# Shaping a nanobody against a mycobacterial STAS domain

A lysine stood at the end of a run of hydrophobic loop residues, marking the binding site on the target, a STAS domain-containing protein from Mycobacteriaceae.

Target sequence: MPAEVRACSRHLATVVSVRGEVTAADVDAVVEQVRRFVLPDTAFVLDLSRLTDVAPEGAALLTVIDDDCAAAGVEWALVSGPAAEALLDEPIRDRLLPLVKSVADALHDFADAMTTRRSLLLPMLKRSA

Starting nanobody: QVQLQESGGGLVQAGGSLRLSCAASERTSYVNYVGWFRQAPGREREFLAQIKWRDGGTYYAESVKDRTTISRDNAKNTVYLEMNNLNADDTGIYFCAASRYLTPSGPSDYDYWGQGTQVTVSS

Computed backbone of the complex, before any changes:
């Protein structure tokens, strides 16, 4: 089944879910669909927990989003899953990715970060490798 | 993948202190936390402390926080555990572990483990 991208606006973030299979042939299209939801002034969650299969080229999804979020100053979190775990081993091993266990954990992290920013009056800095 | 090697275990007198080291391979750039656990015979693995790799933030188990310090030396790629005022209940195997997660909440959230180092507290 082809990959399916769904986006939902939540309290503190845009949550983008990718379901189904990401093949080498469709990875560029999936990346373009996902990256349009990296919006200024809003945190971003990439939820890959519902992927059923992903080609190694699917690592581009992680690297492009990491780069786009860093360039835009957007906080983001990554929810992995059984299929997506393969992407976290080799191709992106030198990157520090903002891995969380669930969308709920991501939202709690964003809420905590917002409270800390208000308390310290400092710009939020996104970590990257 | 990251490899962890503990050292510094052994026999310690009650009331004494321990200082353990966890040397990580040069490939730690993709982990968010390094932590210490221990396991007494017949018991579950117990969290002791963790340090966030990039900013040095530390978190301690409530039961040991008043006598325990976790620290790091980025130049040596090494994390340390110091614990004072030891007693017999501190006897066990001490493990270093690393997690890719931003919010690890238990041993199952730690992806990489050292082999452990034995600490024995004598009276």
């Amino acid at each position: 089944m082809p990959a399916e991208v769904r986006a939902c606006s939540r309290h503190l973030a845009t949550v983008v879910s990718v379901r189904g299979e990401v093949t080498a042939a469709d990875v560029d299209a999936v990346v373009e669909q996902v990256r349009r939801f990296v919006l200024p002034d809003t945190a971003f969650v990439l939820d890959l927990s519902r992927l059923t299969d992903v080609a190694p080229e699917g690592a581009a999804l992680l690297t492009v989003i990491d780069d786009d979020c860093a360039a835009a100053g957007v906080e983001w979190a990554l929810v992995s899953g059984p299929a997506a775990e393969a992407l976290l081993d080799e191709p992106i091993r030198d990157r520090l990715l903002p891995l969380v266990k669930s969308v709920a954990d991501a939202l709690h992290d964003f809420a905590d970060a917002m409270t800390t920013r208000r308390s310290l009056l400092l710009p939020m800095l996104k970590r990257s490798a | 993948q990251v490899q962890l090697q503990e050292s510094g275990g052994g026999l310690v007198q009650a009331g004494g202190s321990l200082r353990l080291s966890c040397a990580a391979s040069e490939r730690t750039s993709y982990v968010n936390y390094v932590g210490w656990f221990r396991q007494a015979p017949g018991r579950e693995r117990e969290f002791l402390a963790q340090i966030k790799w990039r900013d040095g933030g530390t978190y301690y188990a409530e039961s040991v926080k008043d006598r325990t310090t976790i620290s790091r030396d980025n130049a040596k790629n090494t994390v340390y555990l110091e614990m004072n005022n030891l007693n017999a209940d501190d006897t066990g195997i001490y493990f270093c572990a690393a997690s890719r997660y931003l919010t690890p909440s238990g041993p199952s959230d730690y992806d990489y483990w050292g082999q452990g180092t034995q600490v024995t507290v004598s009276s």

Every structure and effect on binding here was a prediction model's estimate, presumably sensible but never measured. Numbering runs sequentially along each chain, not by an antibody scheme.

At the start, the binder's CDR3 lay along target residues P98 to K101, with salt bridges from binder R100 to target E85 and from binder D109 to target K101. CDR1 and CDR2 met target L96. Each design was built on, and compared with, the best so far, called the baseline.

## 1. W53L+L102V+T103S+D111Q

W53L+L102V+T103S+D111Q came out ahead in the prediction and became the baseline. In CDR3, the smaller V102 lost leucine's contact with target V100 but kept its packing against P98 and its backbone hydrogen bond to L99. S103 formed a hydrogen bond to target D109, which threonine had only grazed. Binder L53 brushed target L96, and position 111 had no steady contact. The new hydrogen bond may have helped, but no substitution was tested alone.

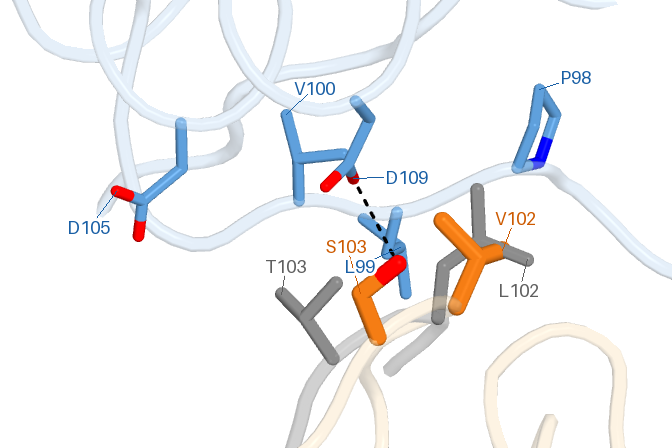
L102V and T103S, with old side chains in gray and new ones in orange, beside target P98, L99, V100, D105 and D109 in blue. Each close-up shows one of several predicted models, with close polar atoms joined by dashes; the description keeps to bonds found in a majority of the models.

## 2. P107E+Y110F

The CDR3 pair P107E+Y110F was predicted to be helpful and was carried forward. Neither position steadily touched the target before or after, although S29 in CDR1 gained packing against target L97. Any benefit was presumably indirect, perhaps through loop shape.

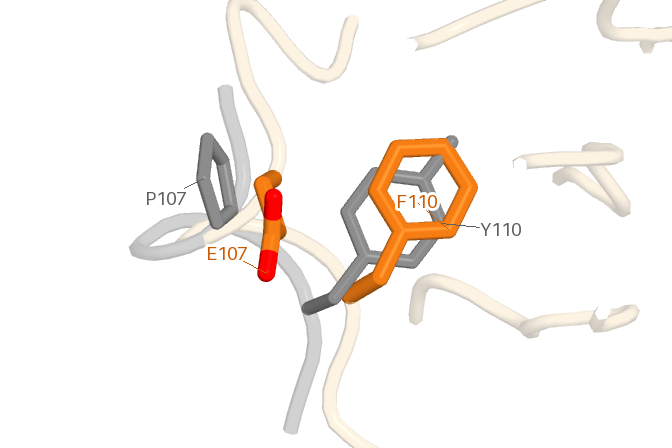
P107E and Y110F, with no target residue near enough to draw.

## 3. S29E+N32L

With S29E+N32L in CDR1, the prediction fell far behind the baseline. Binder S29 had nestled against target I92 and L97 and made hydrogen bonds to the backbones of L88 and L97. Glutamate merely brushed target L96, and the binder shifted. L32 still lay against target L96, but lacked asparagine's hydrogen bond to the L97 backbone. Either loss could have mattered.

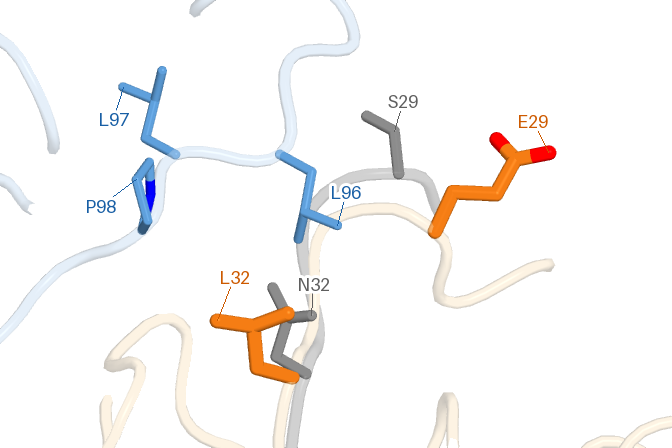
S29E and N32L near target L96, L97 and P98, with the old binder laid onto the new pose.

## 4. N32L+Y101S

N32L+Y101S was predicted to be very harmful, and the binder could no longer be placed reliably. Leucine removed the amide that had bonded to the target's L97 backbone, while serine removed the CDR3 ring that had covered target L99, V100 and K101. The two effects could not be separated.

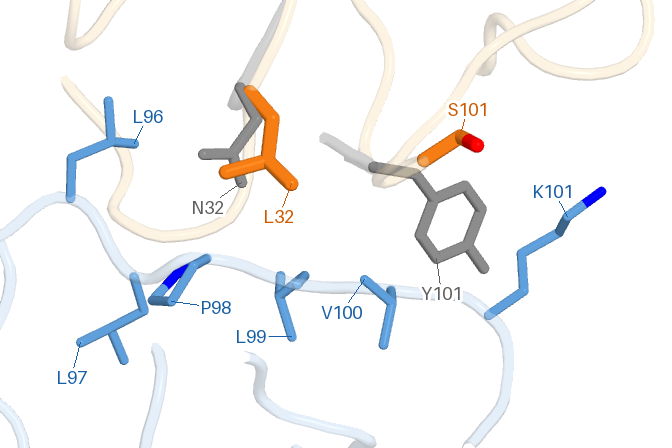
N32L and Y101S, overlaid on the earlier pose, beside target L96 through K101.

## 5. R27K+V31A+L53P+D109K

R27K+V31A+L53P+D109K came out far behind, with no trustworthy predicted pose. Binder R27, V31 and L53 had made only glancing contacts, whereas binder D109 in CDR3 had formed a salt bridge with target K101. Setting one lysine against another was a likely cause, though proline might also have distorted CDR2.

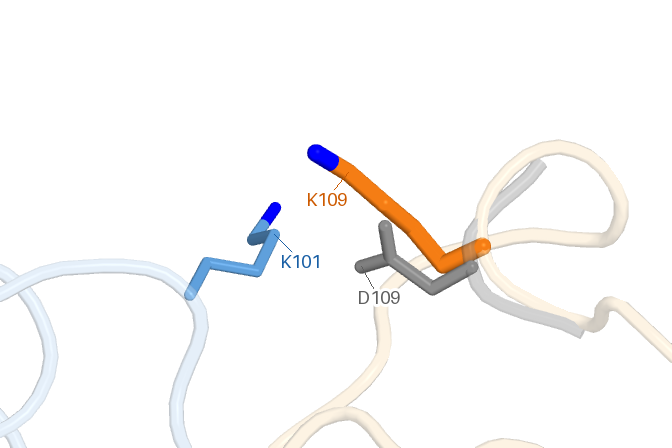
Binder D109K, overlaid on the earlier pose, beside target K101.

## 6. D109F

On its own, binder D109F was predicted to be very harmful and left the binding mode uncertain. Aspartate had both packed against target K101 and paired with its charge. Phenylalanine offered bulk without charge, suggesting that hydrophobic surface could not replace this salt bridge.

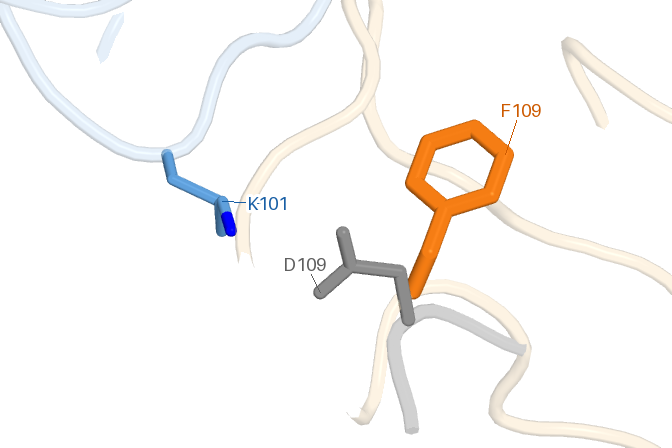
Binder D109F, overlaid on the earlier pose, beside target K101.

## 7. V102R

V102R put the design far behind in the prediction. This CDR3 arginine kept valine's packing against target P98 and backbone bond to L99, and added contact with V100 and a salt bridge to target D109. Elsewhere, binder N32 lost its packing against target L96. The contacts did not readily explain so large a setback, but they showed that an extra salt bridge was no guarantee of improvement.

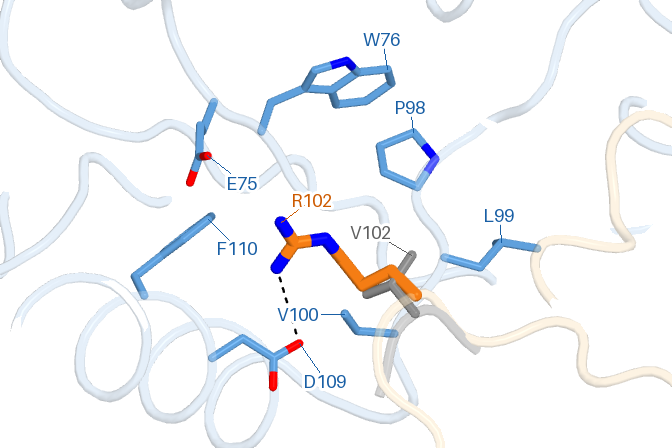
V102R among target E75, W76, P98, L99, V100, D109 and F110.

## 8. S29L

The single substitution S29L was predicted to be very harmful. Serine's hydrogen bonds to target L88 and L97 and its packing against I92 and L97 disappeared. The binder moved, leaving leucine just touching target R95 and L96. Despite its hydrophobic neighbours, this position apparently needed a small side chain able to bond to backbone.

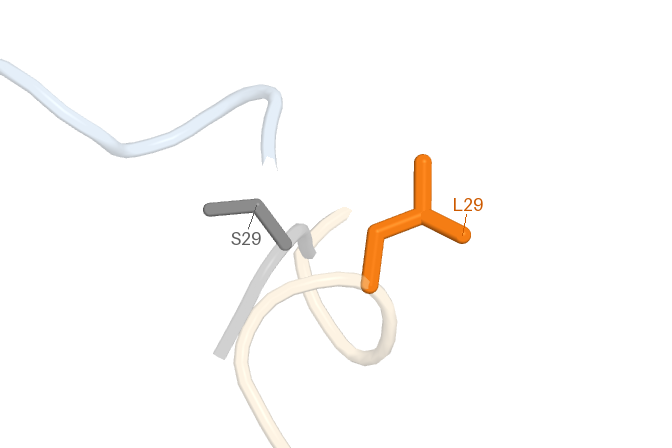
S29L, with the old binder laid onto the new pose and no target residue near enough to draw.

## 9. R54K+Q111D

R54K+Q111D came out behind in the prediction. In CDR2, R54 had rested against target L96 and P98 and made a hydrogen bond to the L96 backbone. Lysine kept only the L96 packing, perhaps because it is shorter and lacks arginine's broad hydrogen-bonding tip. The pose changed, and binder S29 lost its contacts with target I92 and L97. Position 111 stayed off the interface, though an indirect effect remained possible.

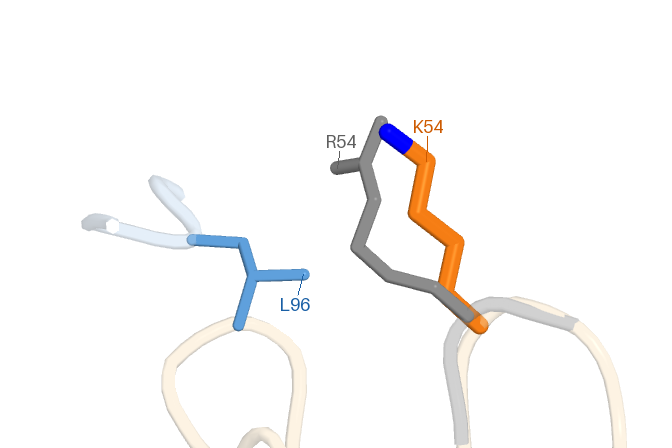
R54K beside target L96, with the old binder laid onto the new pose.

## 10. R27Q+R54W+S105Y+D109Y

The prediction placed R27Q+R54W+S105Y+D109Y far behind and gave no dependable pose. Binder R27 and S105 had been peripheral, but bulky aromatics also replaced two polar anchors: R54, bonded to the target's L96 backbone, and binder D109, paired with target K101. Those losses were the likelier causes.

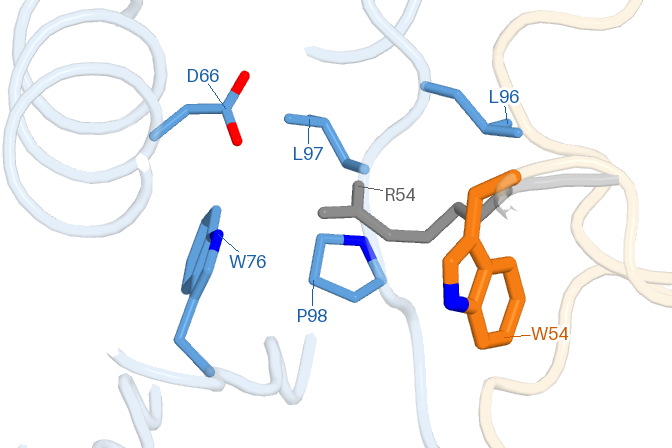
R54W, overlaid on the earlier pose, among target D66, W76, L96, L97 and P98.

## 11. E26Q+S29A+R100Q+V102Y

E26Q+S29A+R100Q+V102Y was predicted to be very harmful, and no convincing complex emerged. The glutamines removed the charges that had paired binder E26 with target R93 and binder R100 with target E85. Alanine removed the S29 hydroxyl, and tyrosine added bulk beside target P98. Any of these might have contributed.

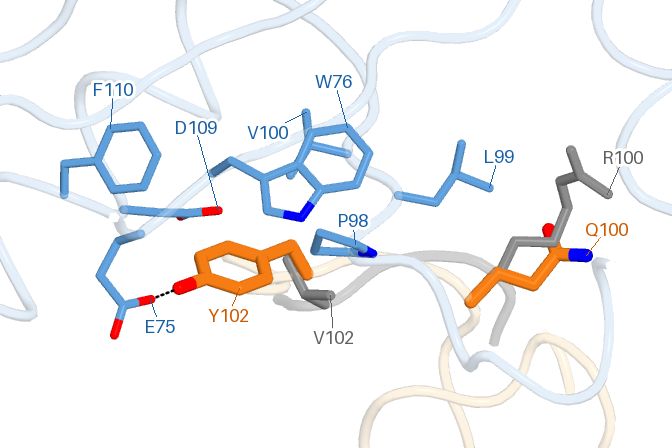
V102Y and R100Q, with target residues including W76, P98, L99, V100 and D109.

## 12. Y33T

Y33T came out ahead in the prediction and became the baseline. Neither side chain at this CDR1 position made steady target contact, and binder S29 lost its packing against target L97 while keeping its hydrogen bonds. These contacts did not explain the gain.

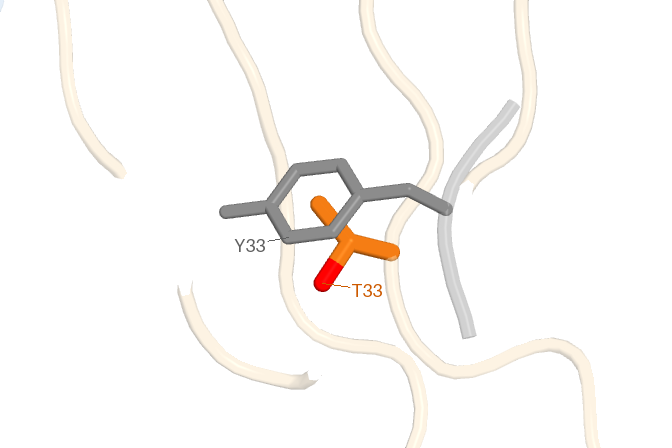
Y33T, with no target residue near enough to draw.

## 13. S29Q+Y30F+Y59T+R100Y

S29Q+Y30F+Y59T+R100Y fell far behind in the prediction. In a shifted pose, Q29 only skimmed target D94 to L96, without serine's hydrogen bonds. Y100 lost arginine's salt bridge to target E85 and scarcely reached L99. Binder F30 lost tyrosine's faint contacts, and position 59 had none to lose, so positions 29 and 100 were the main suspects.

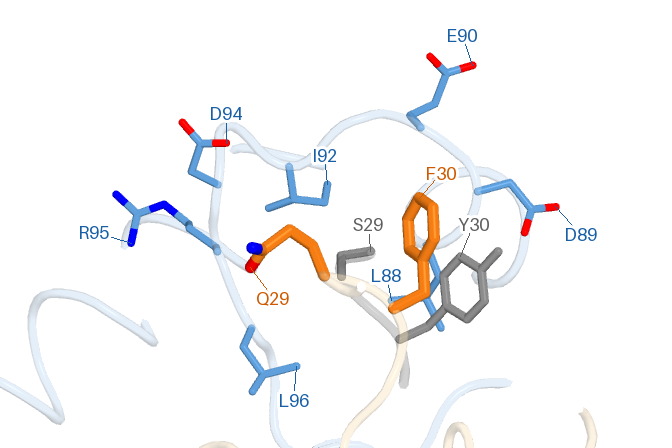
S29Q and Y30F, with target residues including L88, I92, D94, R95 and L96.

## 14. R54K+Q111D

Repeated on the newer baseline, R54K+Q111D was again predicted to be harmful. Binder R54 by now also formed a salt bridge with target D66, yet lysine merely grazed L96. As the binder moved, its S29 lost the hydrogen bonds to target L88 and L97. Positive charge alone seemed insufficient at position 54, although Q111D again accompanied the change.

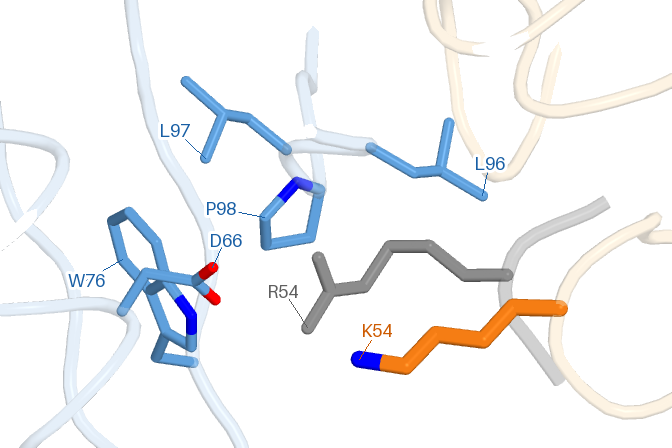
R54K among target D66, W76, L96, L97 and P98.

## 15. R100Y+S105I

For R100Y+S105I, the predicted harm was large. Binder R100 had done two jobs, pairing with target E85 and packing against L99, while tyrosine managed only a light touch on L99. Isoleucine lost just a marginal contact with target K101, so the arginine was probably the greater loss.

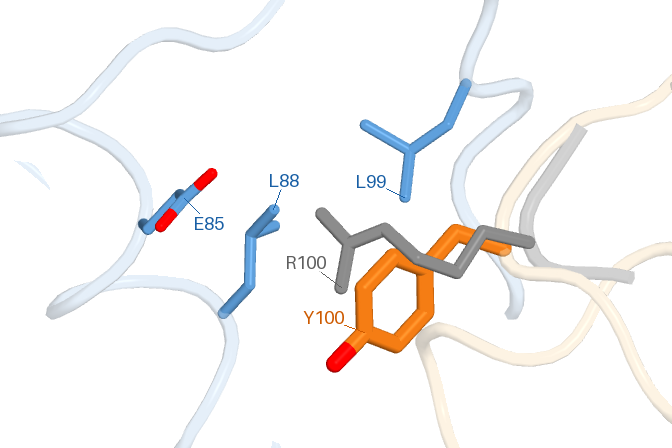
R100Y beside target E85, L88 and L99.

## 16. L53I+Y59F+V102T+D109V

L53I+Y59F+V102T+D109V came out far behind in the prediction. The altered pose added contacts: I53 lay against target L96, F59 against target R127, and T102 made an extra hydrogen bond to the target's L99 backbone. Binder K52 also paired with target D109. However, binder V109 lost the salt bridge to target K101, and binder S29 lost both hydrogen bonds. The new contacts apparently could not compensate.

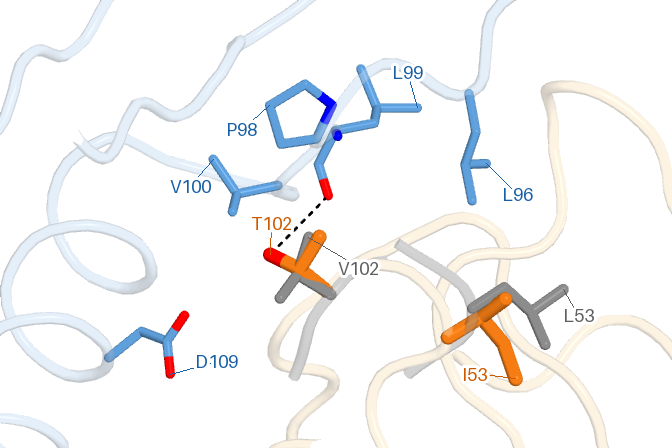
V102T and L53I near target L96, P98, L99, V100 and D109.

## The final design

Design 12 was the best overall, carrying Y33T+W53L+L102V+T103S+P107E+Y110F+D111Q. It came out far ahead of the start in the prediction, with a confidently modelled interface.

Final sequence: QVQLQESGGGLVQAGGSLRLSCAASERTSYVNTVGWFRQAPGREREFLAQIKLRDGGTYYAESVKDRTTISRDNAKNTVYLEMNNLNADDTGIYFCAASRYVSPSGESDFQYWGQGTQVTVSS

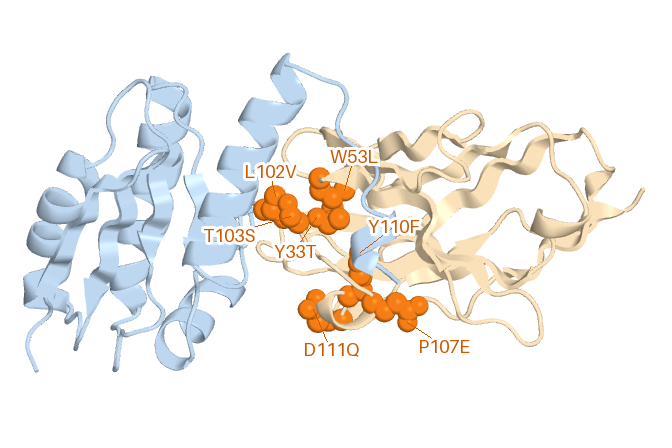
The final complex, with the target in pale blue, the binder in pale orange and side chains that differ from the start as orange spheres.

## What this target wanted

The predictions favored a binder that followed the target's L96 to K101 loop and made hydrogen bonds to its backbone. In CDR1, that meant a small, polar S29 reaching target L88 and L97, and an N32 amide directed at L97. In CDR3, aromatic Y101 covered target L99 to K101, compact V102 sat against P98 and bonded to L99, and the S103 hydroxyl met target D109. Binder positions 32, 101 and 103 were never varied alone, so their preferences were less certain.

Around this loop, the favored design made three salt bridges: binder R54 to target D66, binder R100 to target E85, and binder D109 to target K101. Both arginines also packed against the loop. The predictions argued against enlarging binder position 29, putting a large side chain at 102, replacing either arginine, or removing the binder's negative charge at 109, even when new contacts appeared in exchange.